Student: The target is acylphosphatase from Bacillaceae: MKRVHVIVEGRVQGVGFRYFVQHEALKRQLTGWVKNNDDGTVEMEVQGNESALQLFLDTIEAGTMFAKVARMHIEPRDVRSDEKQFRIMYGSGF

The starting nanobody, numbered sequentially, is: QVQLQESGGGLVQPGGSLRLSCAASGLSISGASLSWYRQAPGKERELVATTNELLGRGQYADSVKGRFTISRDNAKNTVSLQMNSLKPEDTAVYYCNLFWYRPGSLDEYWGQGTQVTVSS

Every effect on binding discussed here comes from computed structures, not laboratory measurements.

The first design has tyrosine in place of Gly104 and arginine in place of Glu108, both in the nanobody's CDR3. Gly104's backbone hydrogen-bonds to target Asp58, and Glu108 forms a salt bridge with target Lys2. Is the pair neutral for binding?

Tutor: No, it's predicted to be very detrimental, leaving no reliable pose. Arginine may repel Lys2 and tyrosine may crowd the target's helix, but their effects can't be separated. The starting design remains the running best.

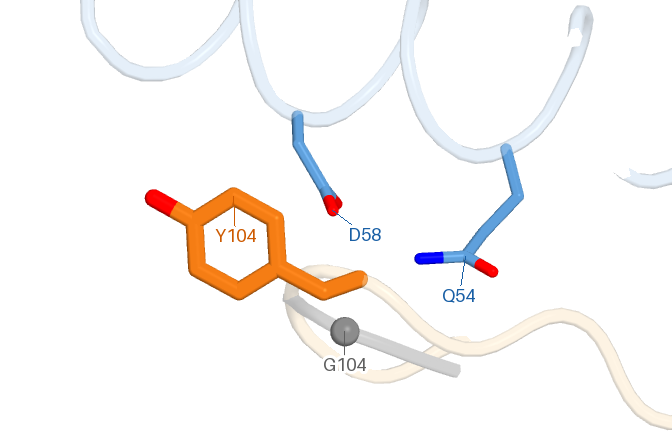
Tyrosine replaces Gly104 near target Gln54 and Asp58, with the old residue gray, the new orange and the target blue. Here and below, any dashes link polar atoms that lie close in one sampled model; the text follows the consensus of the predictions, so the two can differ.

Student: Next come arginine in place of Tyr101 and lysine in place of Glu108, Lys2's partner. Tyr101, in CDR3, hydrogen-bonds to target Leu57 and Asp58 and rests against Leu57, Met72 and Ile74. Does affinity rise or fall?

Tutor: Predicted affinity falls sharply, and the binding position becomes uncertain. Both mutations introduce positive charge, which plausibly suits neither that hydrophobic patch nor Lys2.

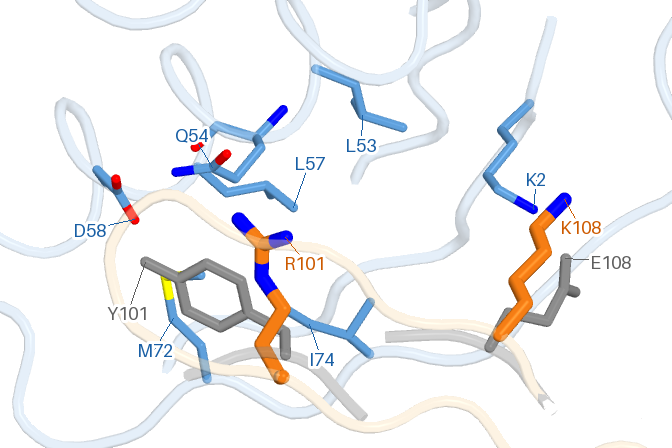
Arginine replaces Tyr101 and lysine replaces Glu108 near target Lys2, Leu57 and Asp58.

Student: Does binding survive leucine in place of CDR3's Phe99, which lies against target Val4, Ile74 and Pro76?

Tutor: Yes, and it improves greatly in the prediction, making this the running best. Leu99 meets target Glu75 and Pro76, while the nanobody's Ser33 gains a hydrogen bond to Ile74's backbone and its Tyr37 reaches Pro76. The smaller side chain may let this strand settle closer.

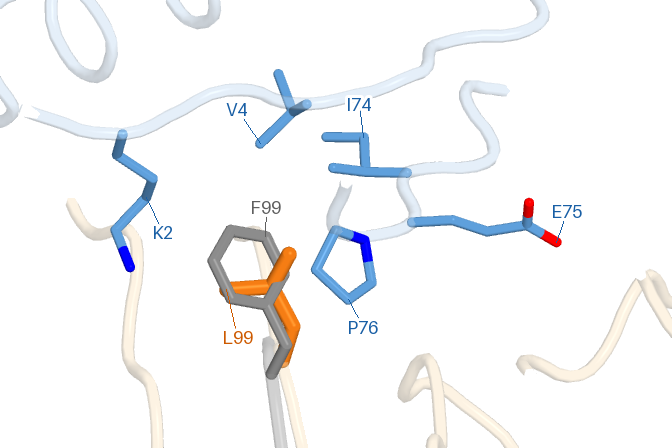
Leucine replaces Phe99 near target Val4, Ile74 and Pro76.

Student: Is it neutral to put lysine in place of Leu99, beside target Glu75 and Pro76, and histidine in place of Arg102, which grazes target Asp58?

Tutor: No, the modelled loss is large, with no dependable pose. Burying lysine's charge could be costly, though histidine may contribute.

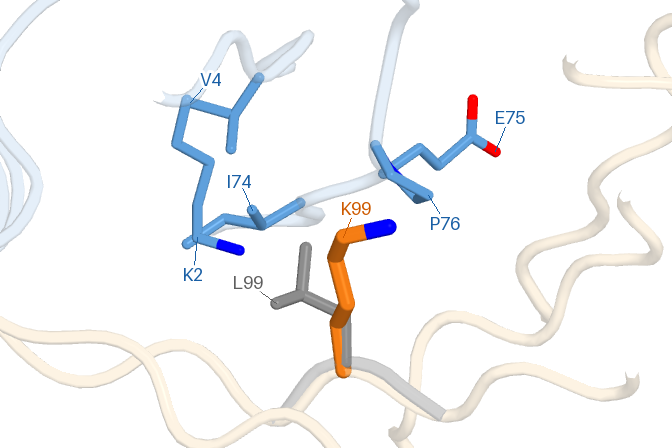
Lysine replaces Leu99 near target Glu75 and Pro76.

Student: CDR2's Arg57 has no stable target contact. Does tyrosine in its place gain or lose affinity?

Tutor: Neither; predicted affinity is about the same. Tyrosine also finds no lasting partner, so the running best keeps arginine.

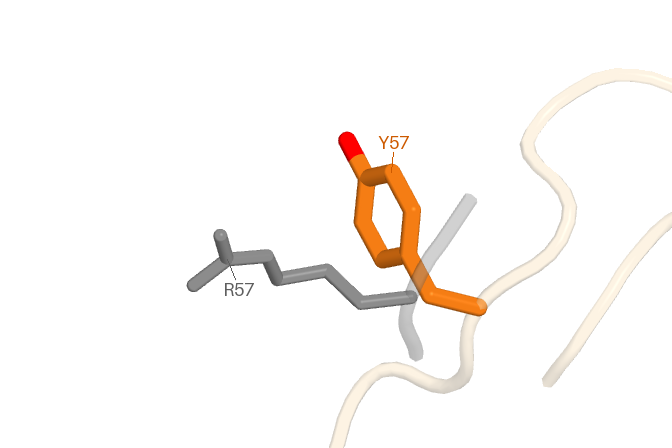
Tyrosine replaces Arg57, with no target residue close enough to draw.

Student: Does binding survive glycine in place of CDR1's Ser35, which brushes target Pro76, plus arginine in place of Leu99, which rests on it?

Tutor: No, it's predicted to weaken severely, with no clear placement. Charge at 99 is again a suspect, but glycine could also loosen the supporting strand.

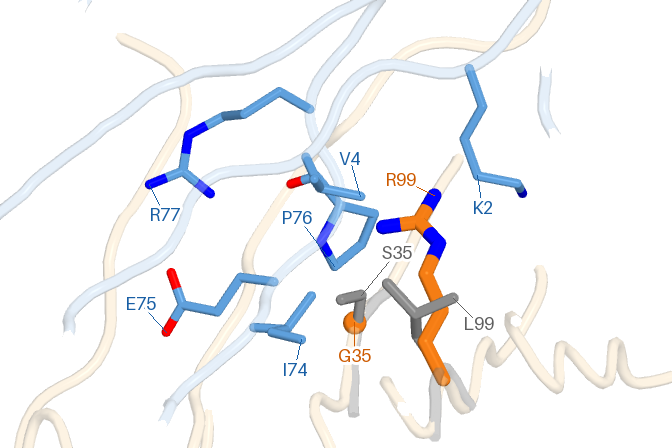
Arginine replaces Leu99 and glycine replaces Ser35 near target Pro76.

Student: Ser33, in CDR1, hydrogen-bonds to target Ile74's backbone and contacts Glu75. Is alanine in its place neutral?

Tutor: Yes, roughly neutral in the prediction, and the running best stands. Alanine only skims target Ile74, Glu75 and Pro76, so the hydrogen bond seems dispensable.

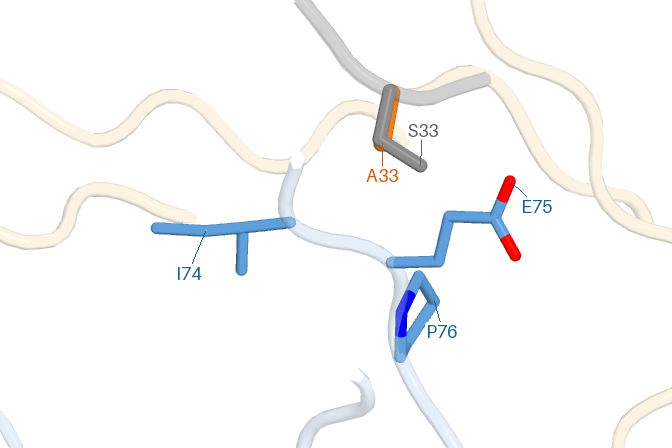
Alanine replaces Ser33 near target Ile74, Glu75 and Pro76.

Student: Explain whether tyrosine in place of CDR2's Glu53, which holds no steady contact, gains or loses affinity.

Tutor: Neither; computed affinity is conserved, and glutamate stays. Tyrosine lies along target His73, Ile74 and Glu75 and hydrogen-bonds to Ile74's backbone, so added contacts don't guarantee a gain.

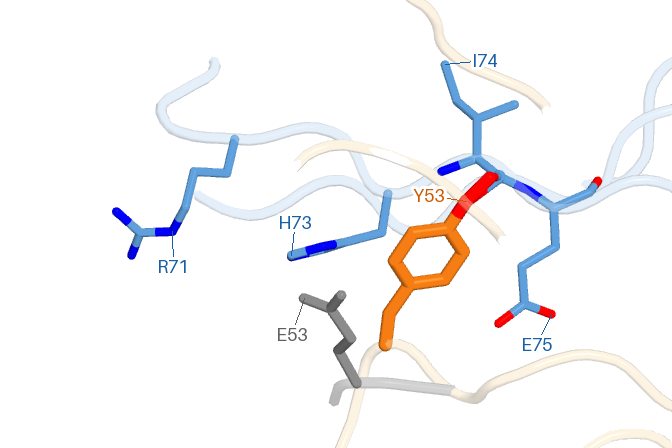
Tyrosine replaces Glu53 near target His73, Ile74 and Glu75.

Student: Does binding survive glutamine in place of that unengaged Glu53, with phenylalanine in place of CDR3's Leu106, which sits against target Leu53, Gln54 and Leu57?

Tutor: No, it's expected to weaken. Glutamine stays unengaged, while phenylalanine keeps the helix contacts and adds target Lys2 and Val4. The ring may be too bulky, though it isn't tried alone.

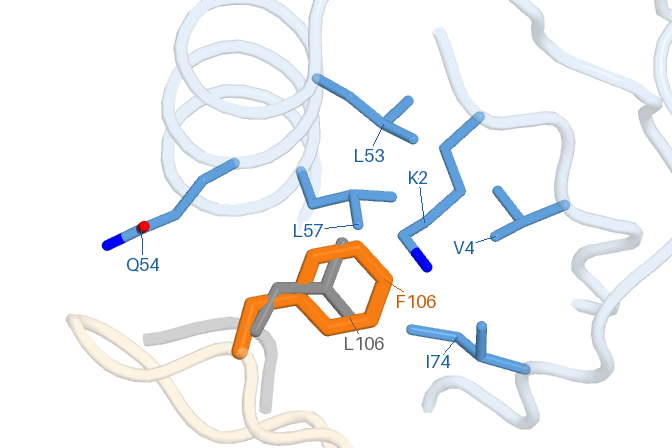
Phenylalanine replaces Leu106 near target Val4, Leu53 and Leu57.

Student: What about phenylalanine in place of both Leu99, on target Glu75 and Pro76, and Leu106, on the helix? Is that neutral?

Tutor: No, it's strongly detrimental in the prediction, with no trustworthy pose. This undoes the helpful mutation at 99, and two rings may overfill the space.

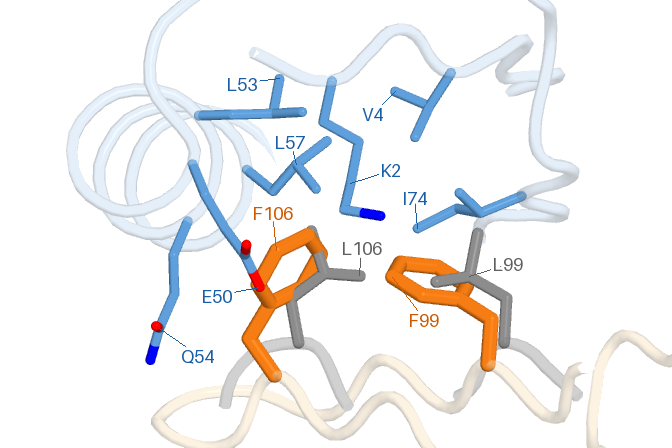
Phenylalanines replace Leu99 and Leu106 near target Val4, Leu53 and Ile74.

Student: Tyr101 hydrogen-bonds to target Leu57 and Asp58 and also contacts Glu61, Met72 and Ile74. Does asparagine in its place gain or lose affinity?

Tutor: It loses heavily in predicted affinity, and no convincing pose remains. This lone mutation marks Tyr101 as an anchor. Asparagine can hydrogen-bond, but probably lacks the reach and hydrophobic surface to bridge helix and strand.

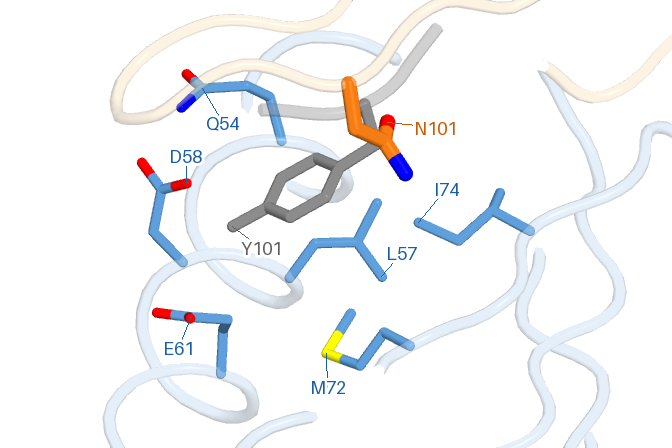
Asparagine replaces Tyr101 near target Leu57, Asp58 and Ile74.

Student: Does binding survive alanine in place of Ser33, which contacts target Ile74 and Glu75, with glycine in place of CDR2's Asn52, which grazes Glu75?

Tutor: Yes, and predicted binding improves, so both join the running best. Ala33 rests on Glu75, and Gly52's backbone hydrogen-bonds to it. Alanine alone is neutral, which points to glycine or the combination; losing a side chain may let the backbone approach.

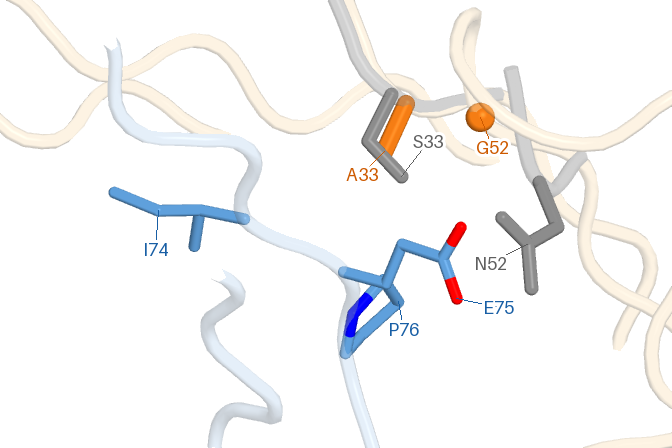
Alanine replaces Ser33 and glycine replaces Asn52 near target Glu75.

Student: Is aspartate in place of Gly56, a CDR2 residue without a regular target partner, neutral?

Tutor: Yes, it's predicted to be about neutral. Aspartate finds no partner either, and glycine stays.

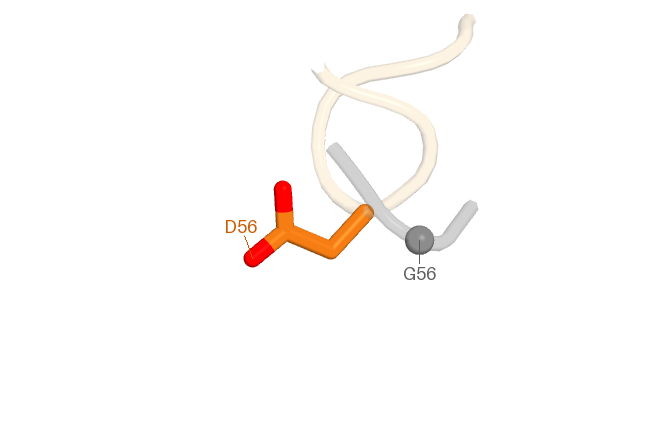
Aspartate replaces Gly56, with no target residue close enough to draw.

Student: Does phenylalanine in place of CDR2's Leu54, which leans on target His73, gain or lose affinity?

Tutor: Neither; modelled affinity holds, and leucine stays. The ring leans on His73 too, suggesting either hydrophobic shape serves.

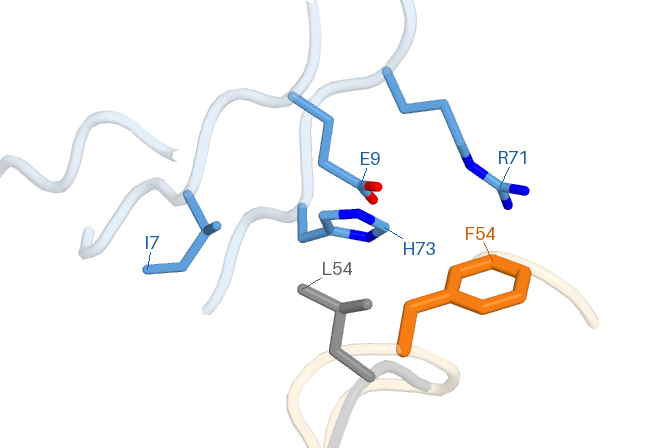
Phenylalanine replaces Leu54 near target Ile7 and His73.

Student: Does binding survive isoleucine in place of CDR2's Thr50, against target Glu75, and phenylalanine in place of Leu99, now against Pro76?

Tutor: No, the predicted weakening is large. Ile50 touches target Glu75 and Pro76, and Phe99 touches Val4 and Pro76. The nanobody's Gln59 gains a hydrogen bond to target Arg77, but its Leu47 loses contact with Arg77 and its Leu106 with target Leu57. Extra bulk may shift the fit, consistent with the earlier preference for Leu99.

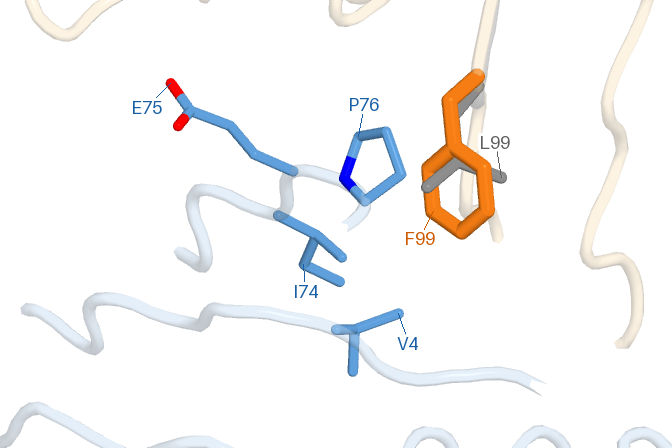
Phenylalanine replaces Leu99 near target Val4 and Pro76.

Student: Is it neutral to have tyrosine in place of Ala33, against target Glu75, and valine in place of CDR2's Gln59, which brushes Glu75 and Arg77?

Tutor: No, it's computed to be much worse, with an uncertain pose. Tyrosine may not fit where alanine and serine do, though valine could share the blame.

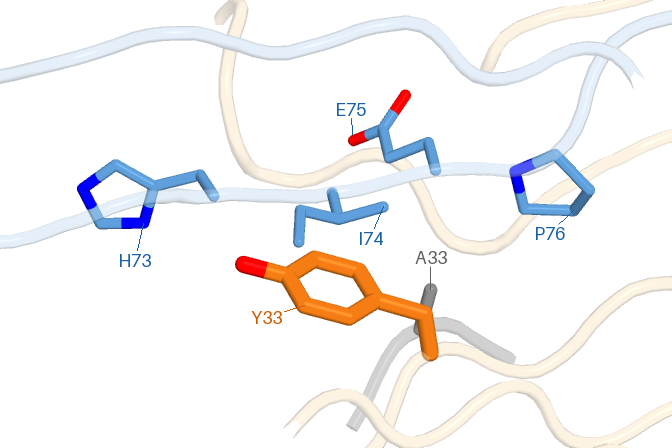
Tyrosine replaces Ala33 near target Ile74 and Glu75.

Student: Take proline in place of Ala33, on target Glu75, and glutamine in place of Leu99, on Pro76. Does affinity rise or fall?

Tutor: Predicted affinity drops steeply, without a settled pose. Proline may distort the backbone, and polar glutamine may be a poor partner for Pro76; either could be responsible.

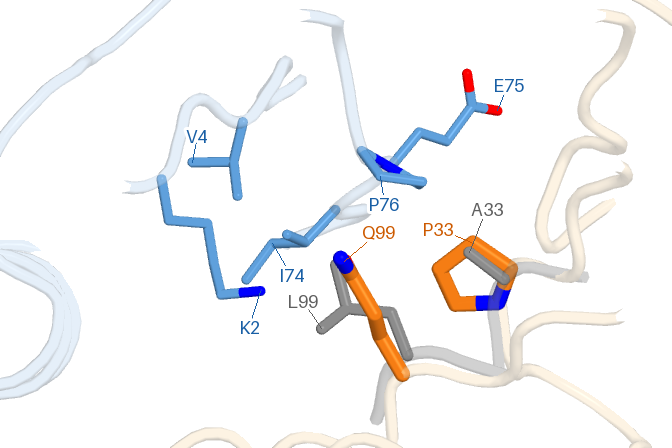
Glutamine replaces Leu99 and proline replaces Ala33 near target Glu75 and Pro76.

Student: Glu53 now skims target Arg71 and His73, while Arg57 remains unengaged. Does binding survive threonine in place of Glu53 and tyrosine in place of Arg57?

Tutor: Yes, and it's predicted to improve, so both enter the running best. Thr53 hydrogen-bonds to target His73. Tyr57 lies on target His5 and Ile7, its backbone hydrogen-bonding to Arg77, which the nanobody's Gln59 also contacts. Since tyrosine alone is neutral in an earlier design, it may need the changed CDR2 around it to reach the sheet.

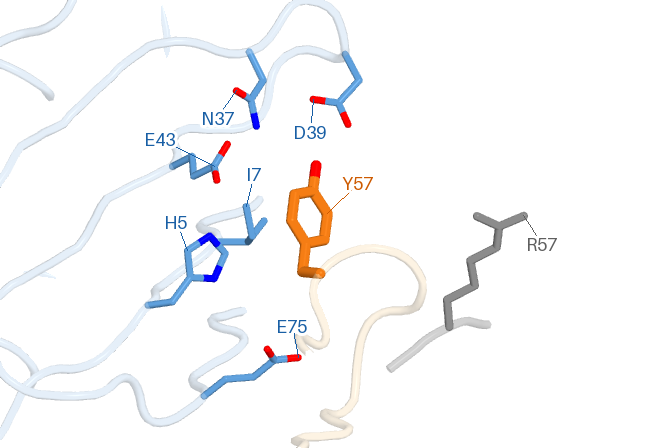
Tyrosine replaces Arg57 near target His5 and Ile7.

Student: Is lysine in place of Ala33, on target Glu75, neutral when paired with tyrosine in place of CDR3's Asn97, which grazes Pro76?

Tutor: No, the expected loss is large. Lys33 meets target His73 instead of Glu75, Tyr97 presses on Pro76, and Tyr101 adds packing against Asp58. The nanobody's Leu47 and Thr53 lose hydrogen bonds to target Asp78 and His73, and Leu54 loses contact with target Ile7. The larger side chains may push the surfaces out of alignment.

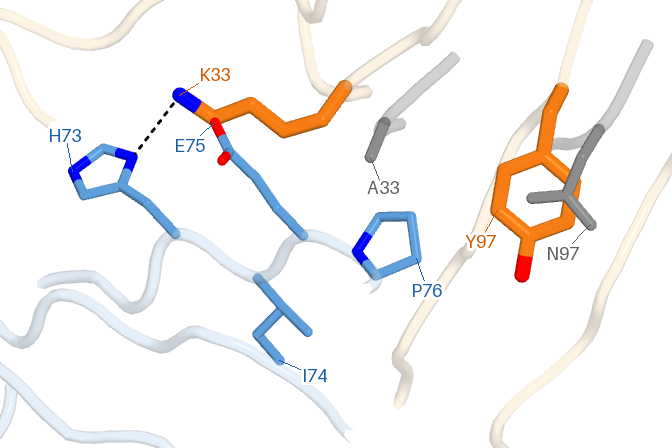
Lysine replaces Ala33 and tyrosine replaces Asn97 near target His73 and Pro76.

Student: Which design is best overall?

Tutor: The one carrying Ala33, Gly52, Thr53, Tyr57 and Leu99, with a confidently modelled interface and far better predicted binding than the start: QVQLQESGGGLVQPGGSLRLSCAASGLSISGAALSWYRQAPGKERELVATTGTLLGYGQYADSVKGRFTISRDNAKNTVSLQMNSLKPEDTAVYYCNLLWYRPGSLDEYWGQGTQVTVSS

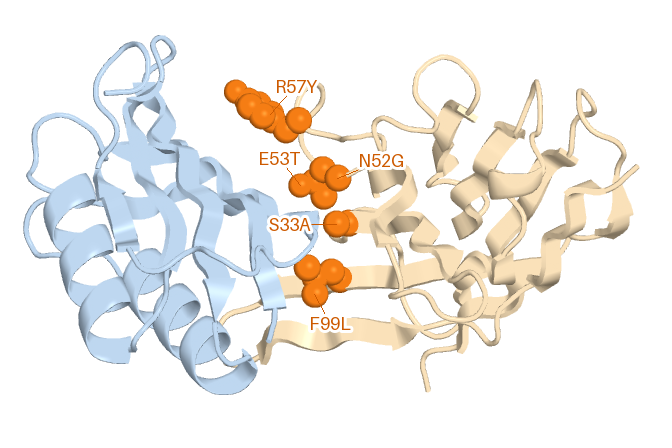
The final complex shows the target pale blue, the nanobody pale orange and its changed side chains as orange spheres.

Student: What does this target want from a binder?

Tutor: The predictions favor a CDR3 with tyrosine at 101, combining hydrophobic packing and hydrogen bonds around target Leu57, Asp58 and Ile74, and leucine at 99 against Pro76. The best design also retains Gly104 and Leu106 against the target's helix and acidic Glu108 opposite Lys2, though these are never varied alone.

Along the target's sheet, they favor small residues at nanobody positions 33 and 52 beside Glu75, leucine or phenylalanine at 54 on His73, and Thr53 together with Tyr57, reaching His73, His5 and Ile7.

They argue most clearly against asparagine at 101 and phenylalanine at 99. On the weaker evidence of paired mutations, they also disfavor polar or charged residues at 99, positive charge at 101 or 108, and extra bulk at 33, 104 or 106.